Target, a BppU N-terminal domain-containing protein from Streptosporangiaceae: MAGIYRLKIDQGSTVKRALRWLRNGVPVDLTGAKARMEIRTSAGGTLLHRLDTINGGLVLGGTDGTIQILIPAAASTAWGTLQGVYDLEVIFPDETVTRLIQGTVAISAEVTTGE

Starting binder, a nanobody (VHH) of 126 residues: EVQLVESGGGLVQAGDSLRLSCTASGRIFSRYDAAWFRQAPGKEREFVSVIFGNTGSTDYADSVRGRFSISADSAKNTVYLQMNSLKPEDTAVYYCAVAEDILRLDGGVVLADAHWGQGTQVTVSS

Co-folded model of the target and the binder:
Amino acid sequence: MAGIYRLKIDQGSTVKRALRWLRNGVPVDLTGAKARMEIRTSAGGTLLHRLDTINGGLVLGGTDGTIQILIPAAASTAWGTLQGVYDLEVIFPDETVTRLIQGTVAISAEVTTGE
Amino acid sequence: EVQLVESGGGLVQAGDSLRLSCTASGRIFSRYDAAWFRQAPGKEREFVSVIFGNTGSTDYADSVRGRFSISADSAKNTVYLQMNSLKPEDTAVYYCAVAEDILRLDGGVVLADAHWGQGTQVTVSS
């Protein structure tokens, strides 16, 4: 079962979050794994942003068990809502899929609009 | 299924200390890491402290670092939270939890597939 975490984002800012996955206090080995994360308006709703290990939005740290979540500032500037939901899945080389973390996204509206 | 029983809560004055205990129904330190969370009225449950069963290492939320101390007695299958220099903002229901999968993040810890206690009330008056 996925962990529950509320993700807070300042619209128009670069988002950089890091997490480390520990099992029994030991970093989980993510070598060869893939990851994907979608942010949507609701479950089954409009896709706001996709991150994965191919597009660079998720970066896995191998034997360190780390996952970096990277959202460019431009991505959230285009969002038409201040709330969303997300989950993050890890796919191991043996094709096991783990839904690691999920929750809501709270988006603080940007005051300065340049573009 | 693991069962957890918290104790030690109560009403105290600002500046006082309390020690919370959490006793598990089965051996937890060979399989689980243990944590304390708290929930104030009208707020979401928030991370307080964690102790990793295999290493004994600990971590704390910034709001309690230097004031609270987590420890464990594996022989008694018990986790403790020593709370010093208590403040009115520490008023909350305190929950003990154990999990195999822990996510360490900036500003906290998230538990996956956790077992939770029923909680113990801590009230700090000025």

The site combines a target strand around Leu19 to Arg23, the loop following it, the N-terminal segment, and the strand residues Leu100 and Ile101. The binder's CDR3 runs along the first strand, pairing backbone to backbone with target Arg20 and Leu22 and with the loop residue Asn24. CDR1 and CDR2 meet the target around Asn24 and Gly25.

Numbering is sequential along each chain, without an antibody scheme, and mutations are always in the binder. Nothing here is measured in a lab: the structures and the effect assigned to each variant are computed. Each variant is built on the current lead, initially the starting binder, and compared with it.

## Variant 1: positions 101 and 112

Status of Asp101Asn+Ala112Ile: predicted affinity stays about level with the current lead's.

In CDR3, Asp101 forms a salt bridge with target Arg23, and both hydrogen-bonds to and packs against target Trp21. Neutral Asn cannot form that bridge. The binder adopts a different pose, with Asn101 against target Tyr5. Ile112 also meets Tyr5, whereas Ala112 only grazed the target's first three residues. A similar outcome can thus conceal a different interface. Neither mutation is kept.

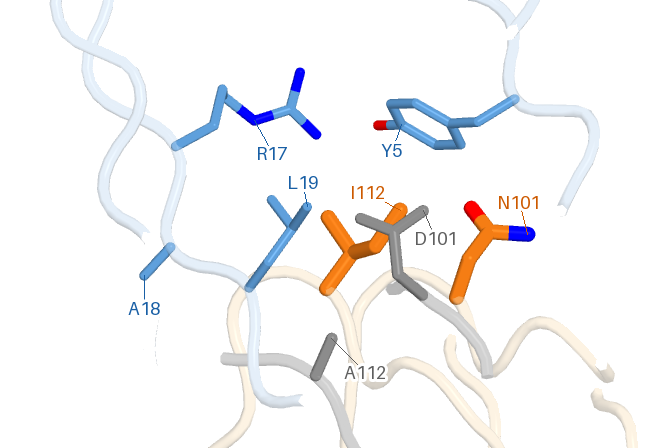
Asp101Asn+Ala112Ile near target Tyr5, Arg17, Ala18 and Leu19, with the old binder laid onto the new pose; in close-ups, old side chains are gray, new ones orange and target residues blue. These views use one predicted model apiece and draw its polar contacts as dashes; the text follows the consensus of the predictions, so the two can differ.

## Variant 2: positions 110 and 111

Toward this target, Val110Asn+Leu111Asp is predicted to be a far worse binder than the current lead.

Val110, in CDR3, rests against target Gly3 and Tyr5, while Leu111 only brushes Gly3. The variant has no reliable pose, so its contacts cannot be read. Two hydrophobic side chains become polar, which plausibly costs packing against Tyr5 or unsettles the loop. The lead is unchanged.

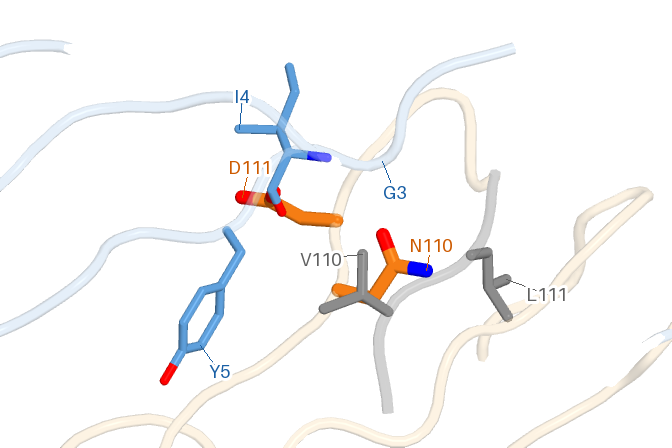
Val110Asn+Leu111Asp with target Gly3, Ile4 and Tyr5.

## Variant 3: positions 104 and 105

For Arg104Tyr+Leu105Ile, predicted binding to the target is higher.

Arg104 contributes a backbone hydrogen bond to target Arg20. Tyr104 keeps it and adds side-chain packing against target Leu22. Ile105 covers target Tyr5 and Leu19 just as Leu did, and elsewhere binder Asp33 loses its bond to the backbone of target Gly25. An aromatic ring suits an exposed leucine, and removing a positive charge may help along an arginine-rich strand. Position 104 is therefore the likelier source of the gain, though neither mutation is tested alone. Both pass into the new lead.

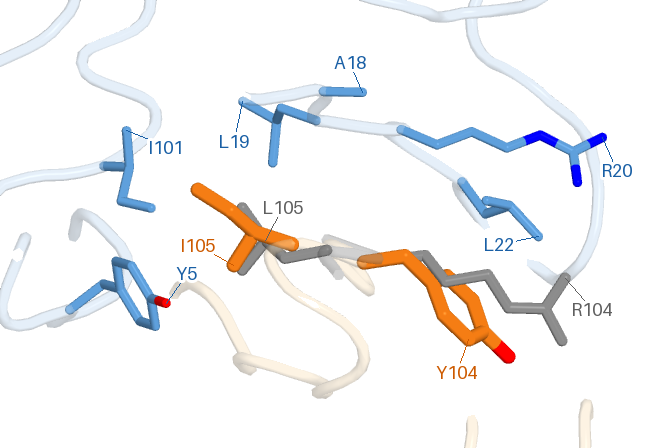
Arg104Tyr+Leu105Ile with target Tyr5, Ala18, Leu19, Arg20, Leu22 and Ile101.

## Variant 4: positions 32 and 103

Tyr32Ser+Leu103Val is likely to be about neutral for predicted binding, relative to the current lead.

Leu103 sits in a hydrophobic patch formed by target Leu19, Trp21, Leu100 and Ile101. The shorter Val loses Trp21 but still reaches the others. In CDR1, Tyr32 only skims target Asn24, and Ser32 makes no lasting contact, while binder Asp33 regains its bond to target Gly25. The patch appears to accept a smaller aliphatic residue. Neither mutation is carried forward.

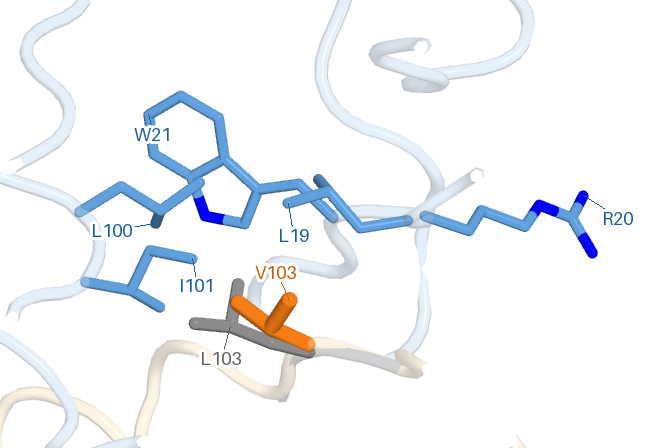
Leu103Val with target Leu19, Arg20, Trp21, Leu100 and Ile101.

## Variant 5: positions 100 and 105

Here we consider Glu100Asn+Ile105Leu: modelled binding holds roughly steady.

Binder Glu100 bonds to target Asn24 backbone to backbone, which needs no particular side chain, and Asn100 does the same. Leu105 keeps the packing on target Tyr5 and Leu19. Binder Asp33 loses a bond to the target's Asn24 backbone and Leu103 loses touch with target Leu19, at no evident net cost. Leu and Ile look interchangeable at 105, supporting the inference that Tyr104 drives the earlier gain. The lead stays.

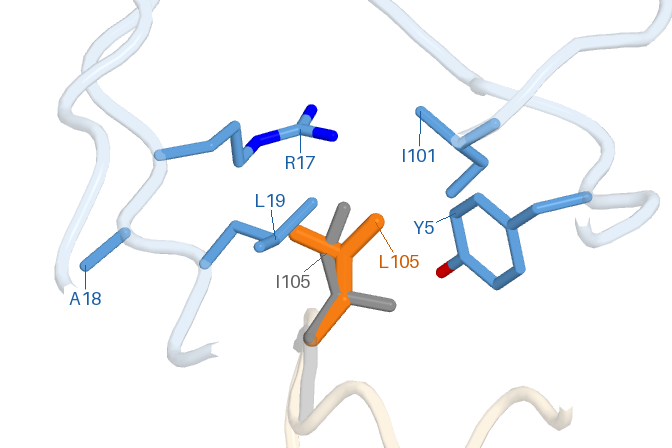
Ile105Leu with target Tyr5, Arg17, Ala18, Leu19 and Ile101.

## Variant 6: positions 102 and 112

Status of Ile102Leu+Ala112Ile: predicted affinity improves over the current lead.

Leu102 preserves Ile's backbone hydrogen bond with target Leu22 and now packs against that residue too, perhaps because its branch lies farther from the backbone. Ala112 only grazes the target's N-terminus and Leu100, whereas the larger Ile112 settles against that leucine. Binder Asp101 gains packing on target Arg23, and Leu103 loses it on target Leu19. Both mutations add nonpolar contact, so the credit cannot be divided. This becomes the current lead.

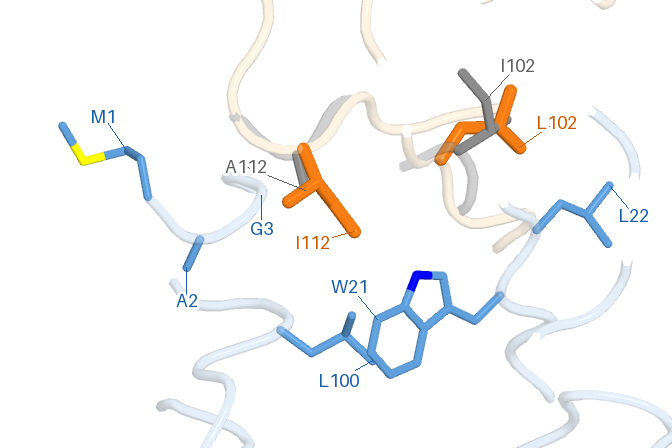
Ile102Leu+Ala112Ile with target Met1, Ala2, Gly3, Trp21, Leu22 and Leu100.

## Variant 7: positions 54 and 103

The Asn54Asp+Leu103Phe variant is modelled as a much poorer binder of the target than the current lead.

In the lead, Asn54 of CDR2 lies against target Asn24, and Leu103 against target Trp21, Leu100 and Ile101. No dependable pose emerges for the variant. A patch that takes Leu or Val may lack room for a rigid phenyl ring, but the new charge at 54 could also be responsible. Both mutations are dropped.

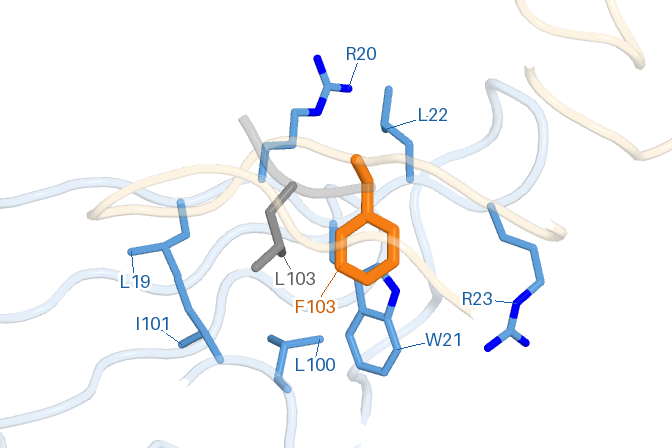
Leu103Phe, with the variant laid onto the earlier pose, among target Leu19 to Arg23, Leu100 and Ile101.

## Variant 8: positions 52 and 101

For Phe52Tyr+Asp101Asn, computed binding is far lower.

Phe52, in CDR2, packs against target Leu22 and Gly25. The variant docks differently, leaving Tyr52 without stable contact and moving Asn101 from target Trp21 and Arg23 to Tyr5. Asn101 accompanies a similar move in variant 1, but without a predicted loss. The added hydroxyl at 52 may therefore matter, or this lead may depend more on the salt bridge. The lead stands.

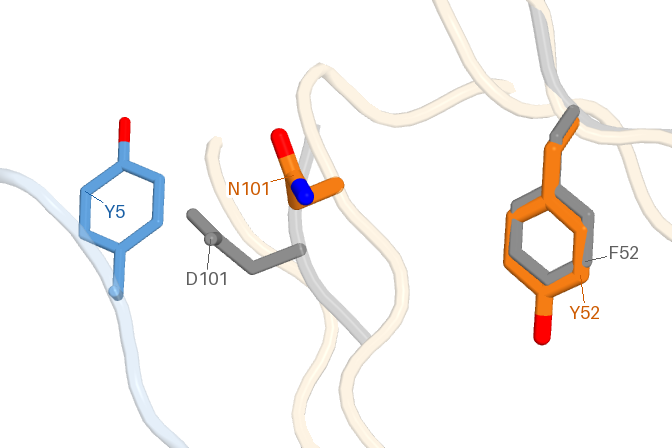
Phe52Tyr+Asp101Asn with target Tyr5, the old binder laid onto the new pose.

## Variant 9: positions 101 and 105

Relative to the current lead, Asp101Gly+Ile105Leu is expected to be strongly detrimental to binding.

Gly101 has no side chain to engage target Trp21 or Arg23. The pose shifts, and Leu105 leaves target Tyr5 and Leu19 for Ala2, Trp21 and Leu100. Binder Glu100 loses its backbone bond to target Asn24, and Leu102 its packing on target Leu22. Because Leu105 is tolerated in variant 5, suspicion falls on the glycine, which removes an anchor and may loosen the loop. Neither mutation is kept.

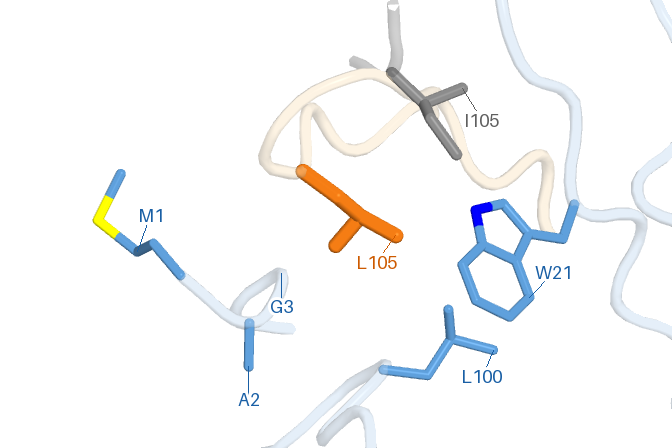
Ile105Leu with target Met1, Ala2, Gly3, Trp21 and Leu100, the old binder laid onto the new pose.

## Variant 10: positions 106 and 111

We turn to Asp106Thr+Leu111Tyr: predicted binding worsens sharply.

In the lead, Asp106 of CDR3 forms a salt bridge with target Arg17, hydrogen-bonds to target Tyr5 and packs against both. Thr cannot supply that charge, and the variant yields no trustworthy pose. Leu111 hardly reaches target Gly3, yet this is the second variant altering it to lack a clear pose, so a role in shaping the loop remains possible. The lead is retained.

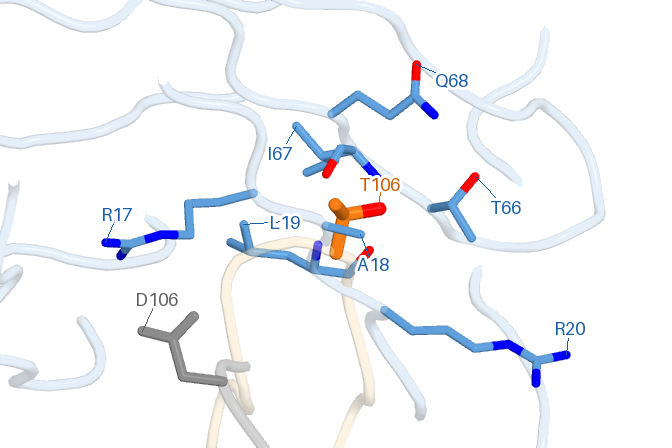
Asp106Thr, with the variant laid onto the earlier pose, near target Arg17 to Arg20 and Thr66 to Gln68.

## Variant 11: positions 104 and 106

Status of Tyr104Ser+Asp106Gly: predicted affinity falls far below the current lead's.

The ring against target Leu22 and the charge facing target Arg17 disappear together. In a different pose, Ser104 no longer pairs with target Arg20 and merely brushes Gly3, while Gly106 makes a backbone bond with target Met1. Either loss could displace CDR3 from the strand. Both mutations are discarded.

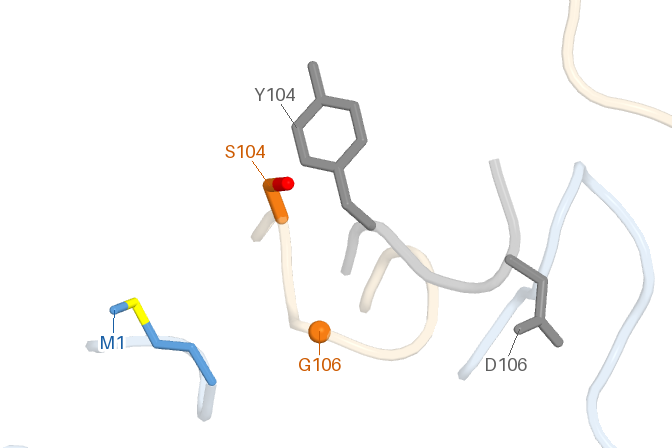
Tyr104Ser+Asp106Gly with target Met1, the old binder laid onto the new pose.

## Variant 12: positions 31 and 100

As a binder of this target, Arg31Thr+Glu100Tyr is predicted to be far weaker than the current lead.

Arg31, in CDR1, only skims target Asn24, and Thr31 has no persistent contact. The binder repositions, with Tyr100 against target Tyr5 instead of bonded to the Asn24 backbone. Since Asn is tolerated at binder position 100, bulk seems a likelier problem than lost charge, although the contacts do not establish a cause. The lead stays.

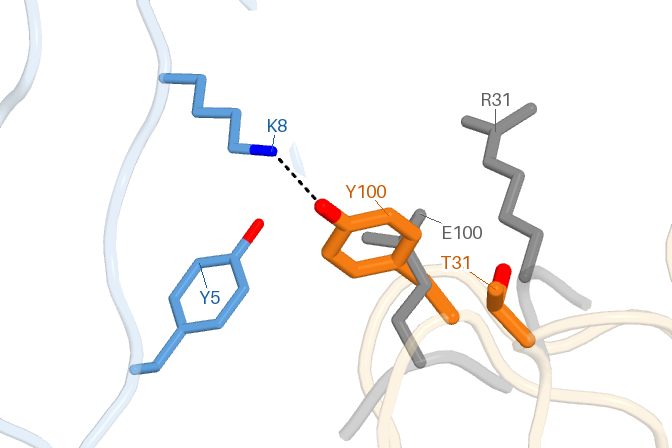
Arg31Thr+Glu100Tyr with target Tyr5 and Lys8, the old binder laid onto the new pose.

## Variant 13: positions 55 and 106

For Thr55Ser+Asp106Gly, modelled binding is much lower.

Neither Thr nor Ser at CDR2 position 55 holds a contact with the target. Gly106 again gives up target Arg17 and Tyr5 and bonds to the Met1 backbone in a different pose. With so mild a partner mutation, this is the clearest suggestion that removing Asp106 is costly in itself. Neither change is adopted.

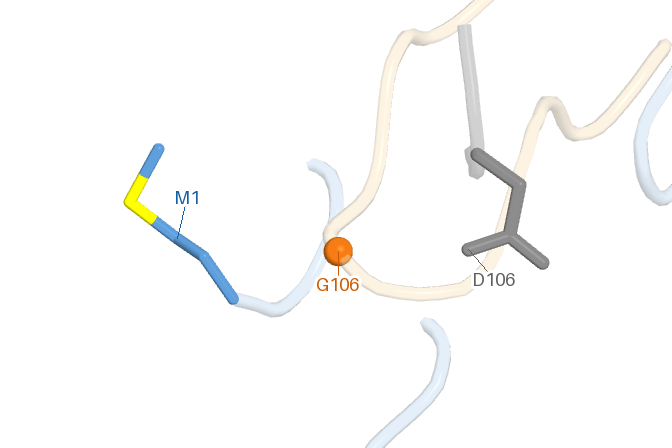
Asp106Gly with target Met1, the old binder laid onto the new pose.

## Variant 14: positions 52 and 104

Phe52Gly+Tyr104Phe is likely, by prediction, to be very harmful to binding compared with the current lead.

Phe52 and Tyr104 both lean on target Leu22. The variant takes another pose in which neither position keeps hold of the target. Deleting the whole ring at 52 is the more drastic change and the likelier cause, though an effect of losing the hydroxyl at 104 cannot be excluded. The lead is unchanged.

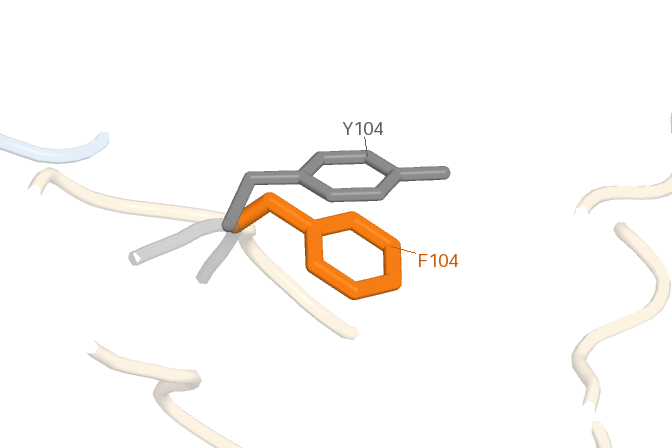
Tyr104Phe, with the old binder laid onto the new pose and no target residue near enough to draw.

## Variant 15: positions 101 and 106

Now take Asp101Gly+Asp106Ile: computed binding worsens.

Both CDR3 salt bridges to the strand are removed. Gly101 only grazes target Leu22 and Arg23, and Ile106 only grazes target Tyr5 and Ala18. Binder Glu100 loses its backbone bond to target Asn24, while Ile112 gains packing on target Trp21. The predicted loss is smaller than in variants 9, 10, 11 and 13, which each remove just one of these aspartates, and the contacts do not explain why. Neither mutation is kept.

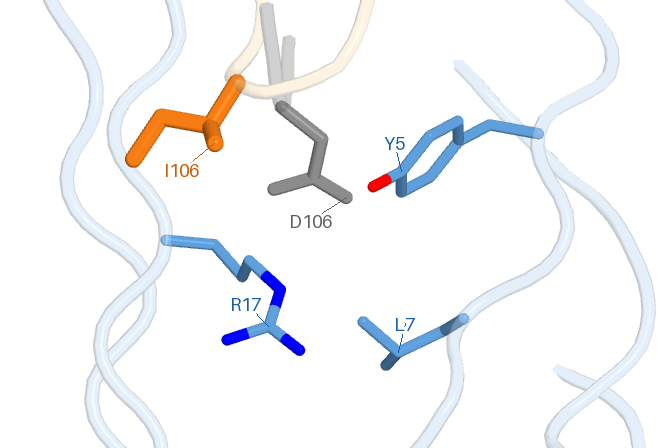
Asp106Ile with target Tyr5, Leu7 and Arg17.

## The resulting design

The best design overall is variant 6, carrying Ile102Leu+Arg104Tyr+Leu105Ile+Ala112Ile. It is predicted to bind far better than the starting binder, with a confidently modelled interface. That interface also includes a salt bridge from framework Glu44 to target Arg6 and packing of binder Asp113 on target Met1.

Final sequence: EVQLVESGGGLVQAGDSLRLSCTASGRIFSRYDAAWFRQAPGKEREFVSVIFGNTGSTDYADSVRGRFSISADSAKNTVYLQMNSLKPEDTAVYYCAVAEDLLYIDGGVVLIDAHWGQGTQVTVSS

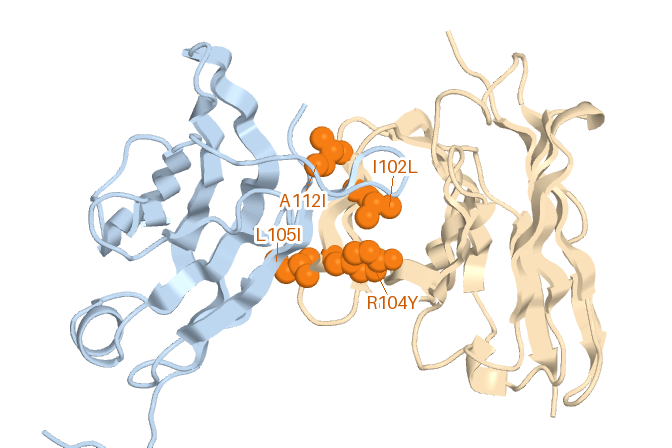
The whole final complex, with the target pale blue, the binder pale orange and side chains that differ from the start as orange spheres.

## What this target wants

The predictions favor a CDR3 whose backbone pairs with target Arg20, Leu22 and Asn24, with an aspartate at each end of that stretch. Binder Asp101 faces target Arg23 and Trp21, and Asp106 faces target Arg17 and Tyr5. Every variant replacing Asp106 loses predicted affinity, as do all but one replacing Asp101, and that exception docks differently.

The favored gains come with added nonpolar packing. Binder Leu102 and Tyr104 join Phe52 around target Leu22, and Ile112 reaches target Leu100. Position 103 suits Leu or Val in the hydrophobic patch, and 105 suits Ile or Leu against target Tyr5 and Leu19. Binder position 100 accepts Glu or Asn.

The predictions argue against removing either aspartate, replacing Phe52, shrinking Tyr104 to Ser, placing aromatic rings at binder positions 100 or 103, and making 110 and 111 polar. Each of these cautions rests on paired mutations, so the share belonging to any single residue is an inference.